# Designing a minibinder against a Deinococcus CheW-like protein

Target, a CheW-like domain-containing protein from Deinococcus (possibly a single domain of it): MSLGVLHLSIHDTSYMVPLQQVLRVLRMAWFTGIPPAPGAPHVVGVLNISGVLHPVVSARKQLGFPDVTPLPEQRLLLLRGKPDFLLWVDDIYGFLEVPMTDFKPIRYTPQSPVEAVIRTQQGSTSVLRPEFFQPPALWEGI

Starting binder, 84 residues: SSKSAYSGLAGAVGMTPEEILQFVEDNPDLKNKFNDNDLKILKKLLKILDGPDYYVKDVVKLFSQASPALKKEFTKLMEAKPNQ

Computed backbone of the complex, before any changes:
Amino acid sequence: MSLGVLHLSIHDTSYMVPLQQVLRVLRMAWFTGIPPAPGAPHVVGVLNISGVLHPVVSARKQLGFPDVTPLPEQRLLLLRGKPDFLLWVDDIYGFLEVPMTDFKPIRYTPQSPVEAVIRTQQGSTSVLRPEFFQPPALWEGI
Amino acid sequence: SSKSAYSGLAGAVGMTPEEILQFVEDNPDLKNKFNDNDLKILKKLLKILDGPDYYVKDVVKLFSQASPALKKEFTKLMEAKPNQ
Repeated sequence: MSLGVLHLSIHDTSYMVPLQQVLRVLRMAWFTGIPPAPGAPHVVGVLNISGVLHPVVSARKQLGFPDVTPLPEQRLLLLRGKPDFLLWVDDIYGFLEVPMTDFKPIRYTPQSPVEAVIRTQQGSTSVLRPEFFQPPALWEGI
Repeated sequence: SSKSAYSGLAGAVGMTPEEILQFVEDNPDLKNKFNDNDLKILKKLLKILDGPDYYVKDVVKLFSQASPALKKEFTKLMEAKPNQ
């Protein structure tokens, strides 16, 4: 049995994201910047996709990497969530099907951005936990 | 004589879609692993992934139509890192 993962970079580090959590891949787009909020310090903007407004979460900021201005080669991932949201990453290398035997789960903690490590003969790559990046809903607060 | 540490399709890591397709044409042992449908699927996958905006479900559906040989070789290519 195999699982699909998206192979990507944030700053100078490679990661994987489960494909079932990724709805769409977009090139960097003009999003409306918003000031940080105490409940959503890593939400950096909003973007309208087909009439639906989505928060843009900086993966760099959330993982504690140096910030950067948006660049044309960067990508946005539309991740399945409650609600769906955009994750801003540096580059996307492609997708893989990985045998489940290569997944080495990590002990869950709420503070961990990583749910597993994929170990191959080429090395180890962390699998991000998409729920770690989930921002509050933009309309929440009523 | 150059030297990618990768074999098969992964030997084309870092190449453009057109260069990857040419690499397959230039390597009969690799090309012979693929049926004609696989070559069409490979071309479509490379074009979509190089493009600006795509739904992941469309890529997954297209990949599911590939033979086991294409799936294996494409996975090796996607796992390989283009810059060291």

The site lies mainly on the target's β-strands. Binder residues 52–56 run alongside target residues 23–27, pairing backbone to backbone. The binder's third, fourth and fifth helices gather around target Phe95, Leu96 and Glu97.

All structures and binding effects here are inferred by computation, not observed in experiments. Every mutation is in the binder, and each mutant is made from and compared with the template, the best design so far.

1. Does Phe23Tyr affect how the binder binds the target? Prediction: It doesn't appear to. Binder position 23, in the first helix, makes no lasting contact with the target as either residue, so the added hydroxyl has no partner there. Binder Leu49 comes away from target Phe95 without evident cost. The starting design remains the template.

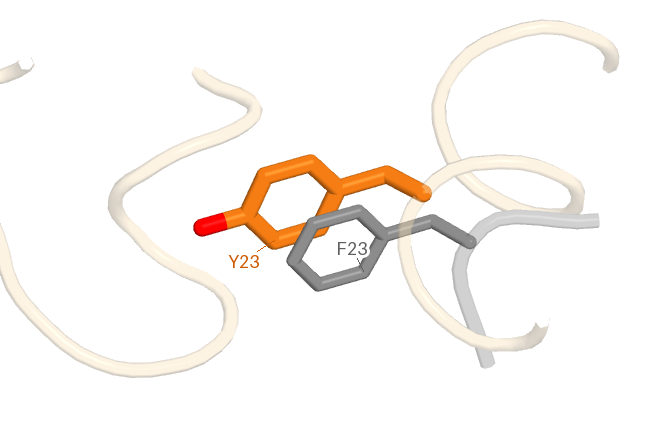
Phe23Tyr, with no target residue near enough to draw; close-ups show the old side chain in gray, the new one in orange and target residues in blue. Each close-up shows one of several predicted models, with close polar atoms joined by dashes; a bond that most other predictions lack is treated as absent in the text.

2. Compared with the template, does the Glu79Val mutant bind better? Prediction: No, binding is on a par. In the fifth helix, Glu79 packs against target Leu96 and Thr120 and hydrogen-bonds to the latter. Valine keeps only the nonpolar contact with Leu96, which suggests that the link to Thr120 is dispensable. Glu79 stays.

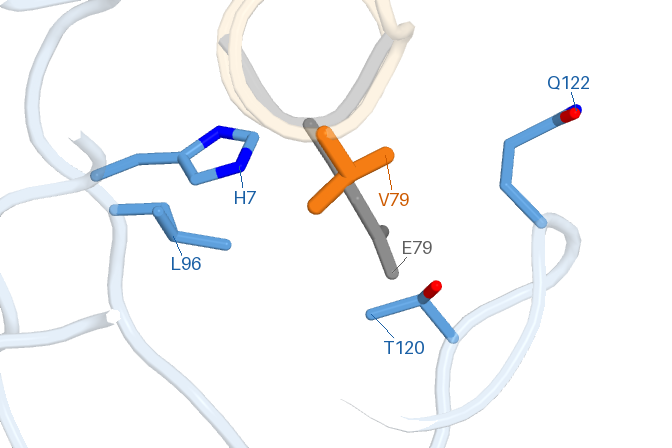
Glu79Val with target His7, Leu96, Thr120 and Gln122.

3. Does Phe63Asp/Glu79His disrupt association with the target? Prediction: Yes, severely. In the template, Phe63 of the fourth helix rests against target Phe95 and Glu97, while Glu79 touches target Leu96 and Thr120. The mutant cannot be placed reliably on the target. Aspartate would bring a negative charge close to Glu97, a plausible source of repulsion, but the histidine may also contribute. Neither mutation is kept.

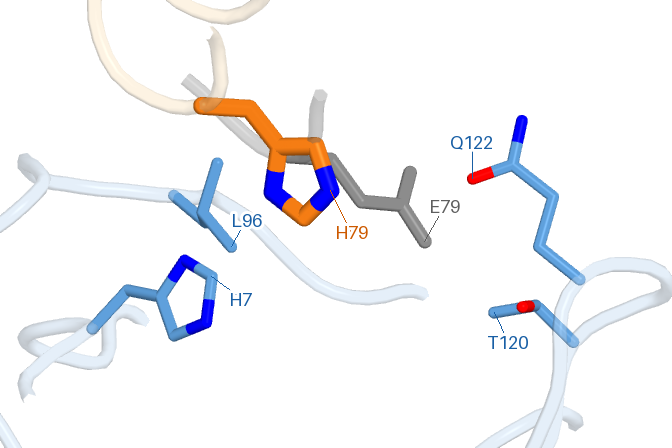
Glu79His with target His7, Leu96, Thr120 and Gln122.

4. Does Thr75Asn/Pro82Ala change how the binder binds? Prediction: It seems to, and binding improves. Both positions are in the fifth helix. Asn75 packs on target Leu96 as threonine did, and adds a hydrogen bond to the backbone of target Glu97. Ala82 rests on target Tyr93, where proline had no stable contact. Binder Lys81 also reaches Tyr93, and Val56 reaches target Arg24, while Met78 loses its hydrogen bond to target His7 and Glu79 its packing on target Thr120. Asparagine's amide suits an exposed backbone, and alanine fits a helix better than proline, so either could explain the gain. This mutant becomes the template.

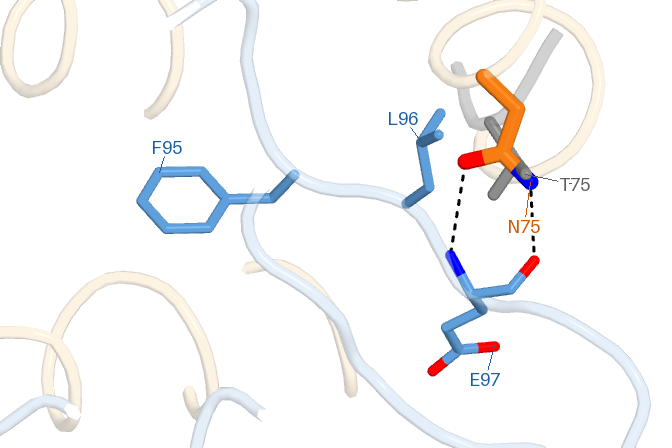
Thr75Asn with target Phe95, Leu96 and Glu97.

5. Is binding better with Gly51Glu/Tyr55Trp than with the template? Prediction: No, it is about the same. In the loop before the binder's strand, Gly51 makes a backbone hydrogen bond to target Arg75, whereas glutamate finds no regular partner. On the strand, Tyr55 lies against target Arg24, and the larger tryptophan touches Leu23 as well. The changes may each be minor, or they may cancel. The template is unchanged.

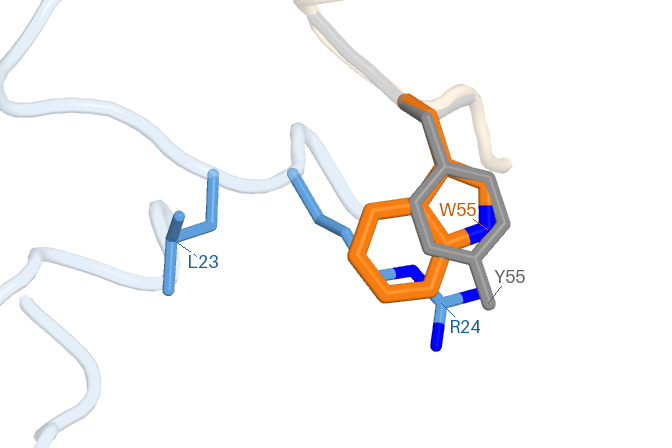
Tyr55Trp with target Leu23 and Arg24.

6. Does Leu49Arg/Tyr55Pro interfere with association? Prediction: Yes, it is badly disrupted. Leu49, in the third helix, normally packs on target Phe95, and Tyr55 on target Arg24. With both replaced, no trustworthy arrangement of the complex emerges. Arginine puts a charge at a nonpolar contact, and proline may distort the strand that pairs with the target. Either could be responsible, and both are dropped.

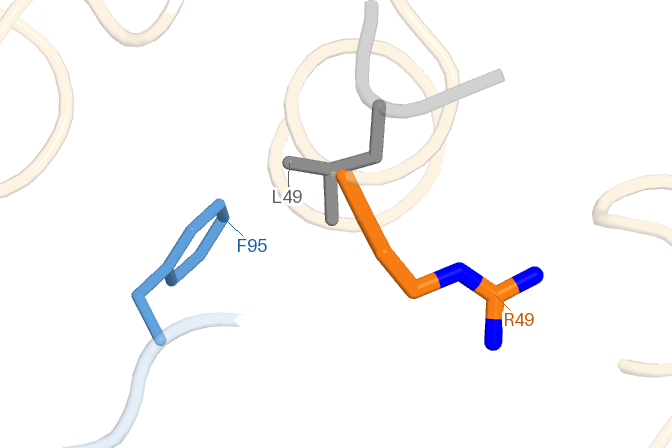
Leu49Arg with target Phe95.

7. Does Lys76Ala alter binding to the target? Prediction: Apparently not. Although it sits next to Asn75 in the fifth helix, position 76 has no persistent target contact before or after. Its long side chain and charge seem to matter little to the interface. The template keeps Lys76.

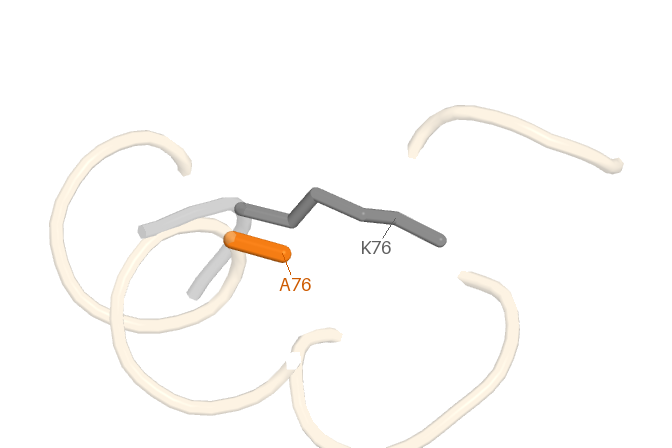
Lys76Ala, with no target residue close enough to be drawn.

8. Does the Phe63Lys mutant improve on the template? Prediction: Yes, binding improves. In this template, Phe63 only leans on target Glu97. Lysine forms a salt bridge with that glutamate and a hydrogen bond to the backbone of target Phe95. Elsewhere, binder Val56 gains packing on Phe95, and Lys81 a hydrogen bond to the backbone of target Ile92. A flexible, positive side chain probably complements this acidic spot better than an aromatic ring, which also fits the poor result for the mutant containing Asp63. Lys63 joins Asn75 and Ala82 in the new template.

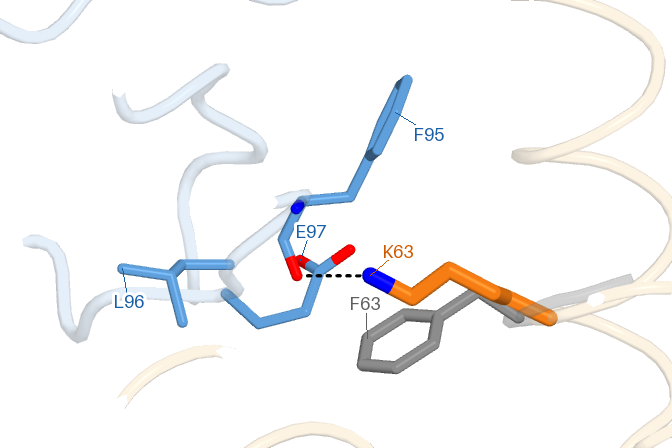
Phe63Lys with target Phe95, Leu96 and Glu97.

9. Does Val56Pro disrupt association? Prediction: Yes, association is weakened. At the start of the fourth helix, Val56 nestles among target Leu19, Val22, Leu23, Arg24 and Phe95, and makes a backbone hydrogen bond with Leu23. Proline, which has no backbone NH, loses that bond and trades Leu19 for Val25. Binder Asn75 also loses its bond to target Glu97. New backbone bonds from binder Leu49 and Gly51 to target Arg75 apparently do not compensate. Val56 stays.

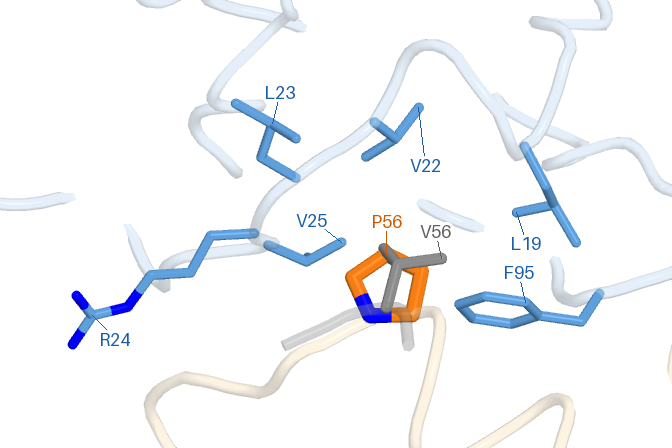
Val56Pro with target Leu19, Val22, Leu23, Arg24, Val25 and Phe95.

10. Does Asp53Val affect binding? Prediction: It seems to, and binding weakens sharply. On the binder's strand, Asp53 forms a salt bridge with target Arg24 and packs on target Leu26. Valine preserves the packing but cannot pair with a charge. Since this is the only mutation, the result points to the salt bridge as a major support of the interface. Asp53 is retained.

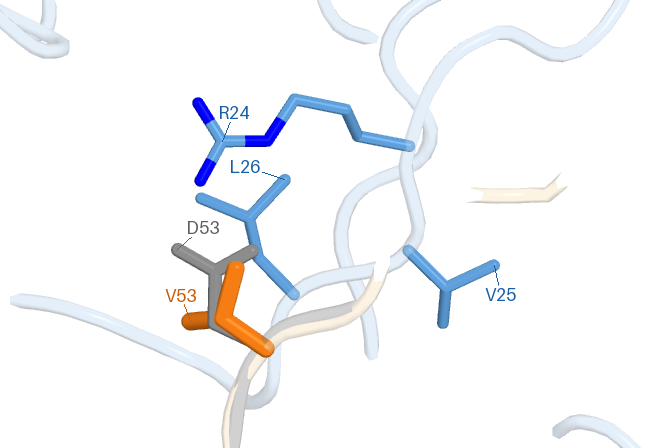
Asp53Val with target Arg24, Val25 and Leu26.

11. Does Pro52Gln/Asn75Tyr bind better than the template? Prediction: No, binding declines greatly. Pro52, just before the strand, packs on target Arg27 and shares a backbone hydrogen bond with it; glutamine only grazes target Val25 and Arg27. Tyr75 still touches target Leu96 but lacks asparagine's bond to the Glu97 backbone, and binder Glu79 slips off Leu96. Both parts of the interface seem to loosen, so the loss cannot be assigned to one mutation. Neither is carried forward.

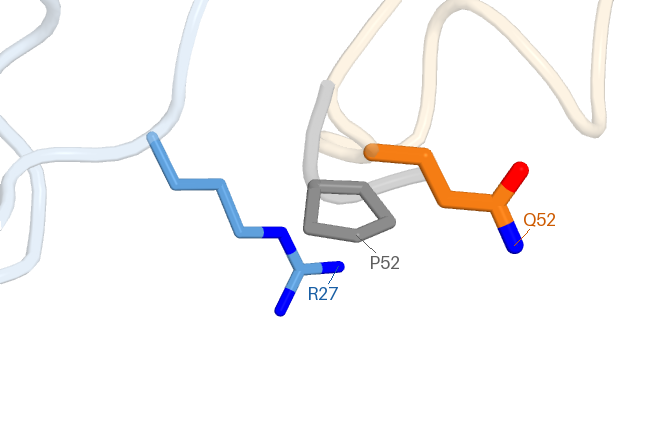
Pro52Gln with target Arg27.

12. Does Val56Ile disturb association with the target? Prediction: Yes, association is reduced. Isoleucine keeps the backbone bond with target Leu23 and the packing on Leu19, Val22 and Leu23, but no longer touches Arg24 or Phe95. Binder Lys81 also loses its bond to target Ile92. Together with the proline result, this suggests a closely fitted position where shape matters as well as backbone pairing, and even one extra carbon is unwelcome. The template keeps valine.

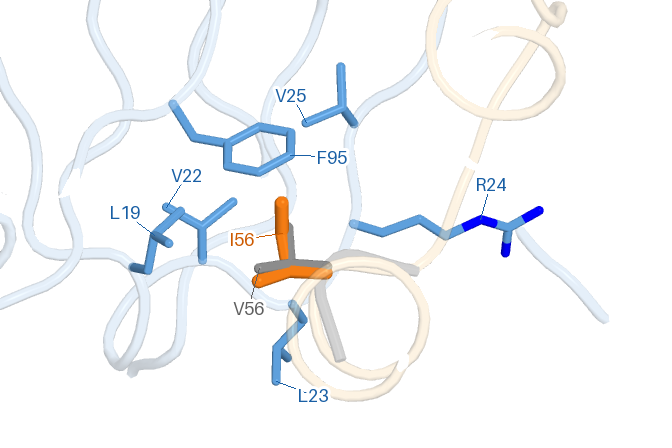
Val56Ile with target Leu19, Val22, Leu23, Arg24, Val25 and Phe95.

13. Does Asp50Pro/Asp53Tyr influence binding? Prediction: It seems to, and binding is much weaker. At the end of the third helix, Pro50 retains the backbone hydrogen bond that Asp50 makes to target Arg27. Tyr53 packs on target Leu26 but gives up the salt bridge with Arg24, and binder Lys63 loses its bridge to target Glu97. Given the Asp53Val result, the missing charge at 53 could account for the decline, though proline is not cleared. Both aspartates stay.

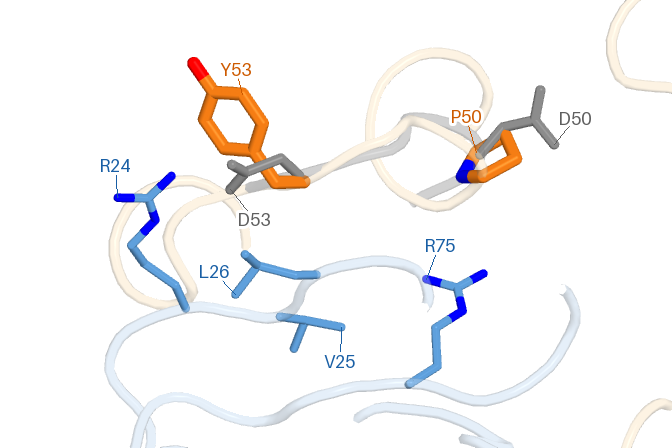
Asp50Pro/Asp53Tyr with target Arg24, Val25, Leu26 and Arg75.

14. Compared with the template, does Met78Leu improve binding? Prediction: No, binding falls steeply. Met78, in the fifth helix, lies over target Gly94 and Phe95, and leucine touches the same residues. Binder Lys81 loses its bond to target Ile92, but the contacts hardly explain so large a drop. Perhaps unbranched, flexible methionine settles against the glycine in a way branched leucine cannot. Met78 is kept.

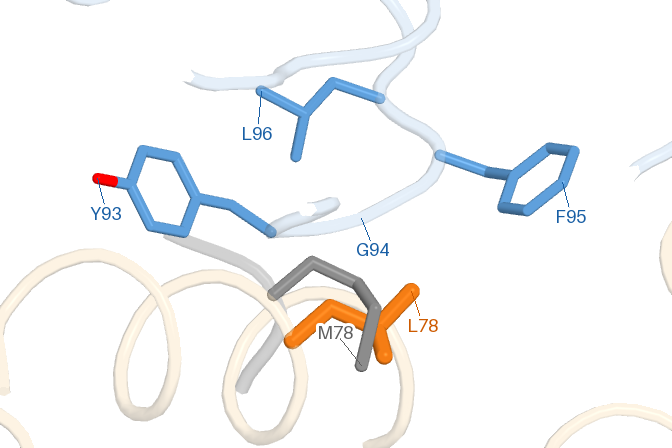
Met78Leu with target Tyr93, Gly94, Phe95 and Leu96.

15. Does Leu49Ile/Asp53Trp disrupt association? Prediction: Yes, strongly. Ile49 does not maintain leucine's contact with target Phe95. Trp53 packs on target Arg24 and Leu26, but without a salt bridge. Farther away, binder Lys63 loses its bridge and Asn75 its hydrogen bond to target Glu97, and Glu79 leaves target Leu96. Isoleucine's share is unknown, but the outcome again suggests that packing at 53 cannot replace a negative charge. The template is unchanged.

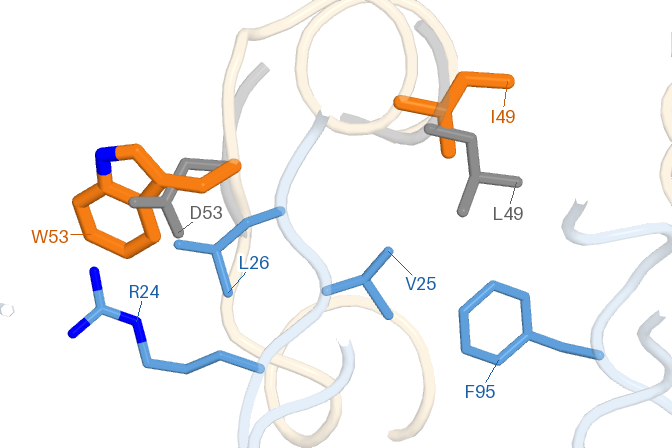
Leu49Ile/Asp53Trp with target Arg24, Val25, Leu26 and Phe95.

16. Does Tyr55Phe/Lys81Arg affect how the binder binds? Prediction: Not noticeably. Phe55 packs on target Arg24 as tyrosine does, so the hydroxyl seems unnecessary. Lys81 packs on target Tyr93 and bonds to the Ile92 backbone, whereas arginine bonds to the Tyr93 backbone instead. Binder Met78 gains contact with target Leu96, and Asp50 loses its bond to target Arg27. Both mutations preserve the general chemistry, which may explain the even result. Neither is adopted.

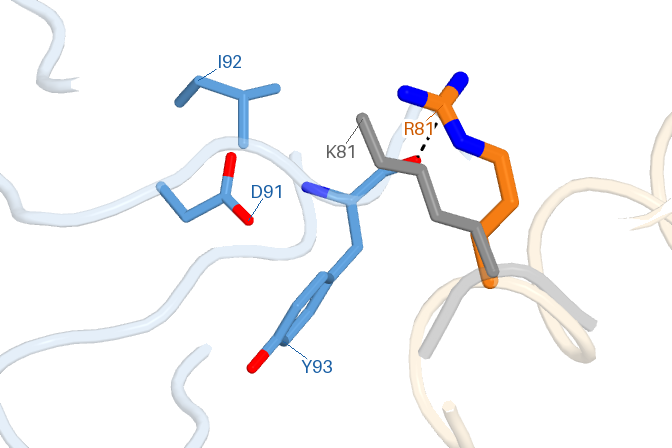
Lys81Arg with target Asp91, Ile92 and Tyr93.

17. Does Met78Leu/Glu79Asp bind better than the template? Prediction: No, it binds far less well. Leu78 still covers target Gly94 and Phe95, but the shorter Asp79 loses glutamate's packing on target Leu96. The salt bridge from binder Lys63 and the hydrogen bond from Asn75, both to target Glu97, also disappear. Met78Leu alone already gives a large predicted loss, so the effect of Asp79 is unclear. Neither mutation is kept.

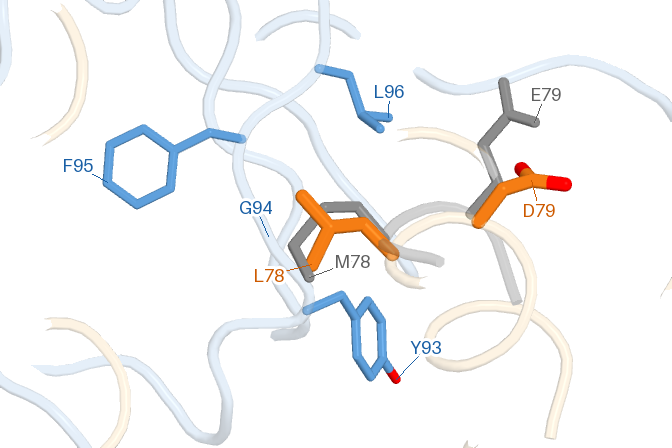
Met78Leu/Glu79Asp with target Tyr93, Gly94, Phe95 and Leu96.

The best design overall is mutant 8, which carries Phe63Lys/Thr75Asn/Pro82Ala. It is predicted to bind far better than the starting design, with a confidently modelled interface.

Final binder: SSKSAYSGLAGAVGMTPEEILQFVEDNPDLKNKFNDNDLKILKKLLKILDGPDYYVKDVVKLKSQASPALKKEFNKLMEAKANQ

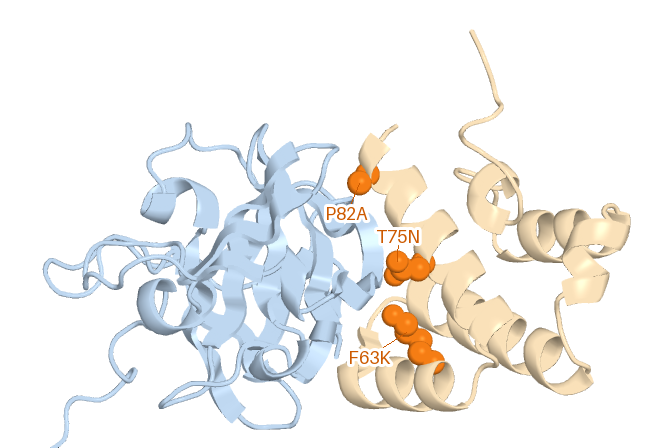
The whole final complex, with the target in pale blue, the binder in pale orange and side chains that differ from the start as orange spheres.

What does this target want from a binder? Along target residues 23–27, the predictions favor backbone pairing through binder Pro52, Tyr54 and Val56, with negatively charged Asp53 facing target Arg24. Position 56 prefers valine, which fits among target Leu19, Val22, Leu23 and Phe95. Position 55 appears to accept any of the aromatic rings tried against Arg24.

Along target residues 92–97, the predictions favor nonpolar cover for Phe95, supplied by binder Leu49, Tyr54, Val56, Val59 and Met78, with methionine clearly preferred to leucine at 78. Around that patch they favor positively charged Lys63 beside target Glu97 and, as a pair, Asn75 bonding to the Glu97 backbone and small Ala82 against target Tyr93. Binder position 81 appears to take lysine or arginine, and 79 glutamate or valine against target Leu96.

The predictions argue against uncharged residues at binder position 53, proline or isoleucine at 56, and leucine at 78. They also warrant caution with Asp63, Arg49, Pro55, Gln52 and Tyr75, although these fare poorly in double mutants and are never tested alone.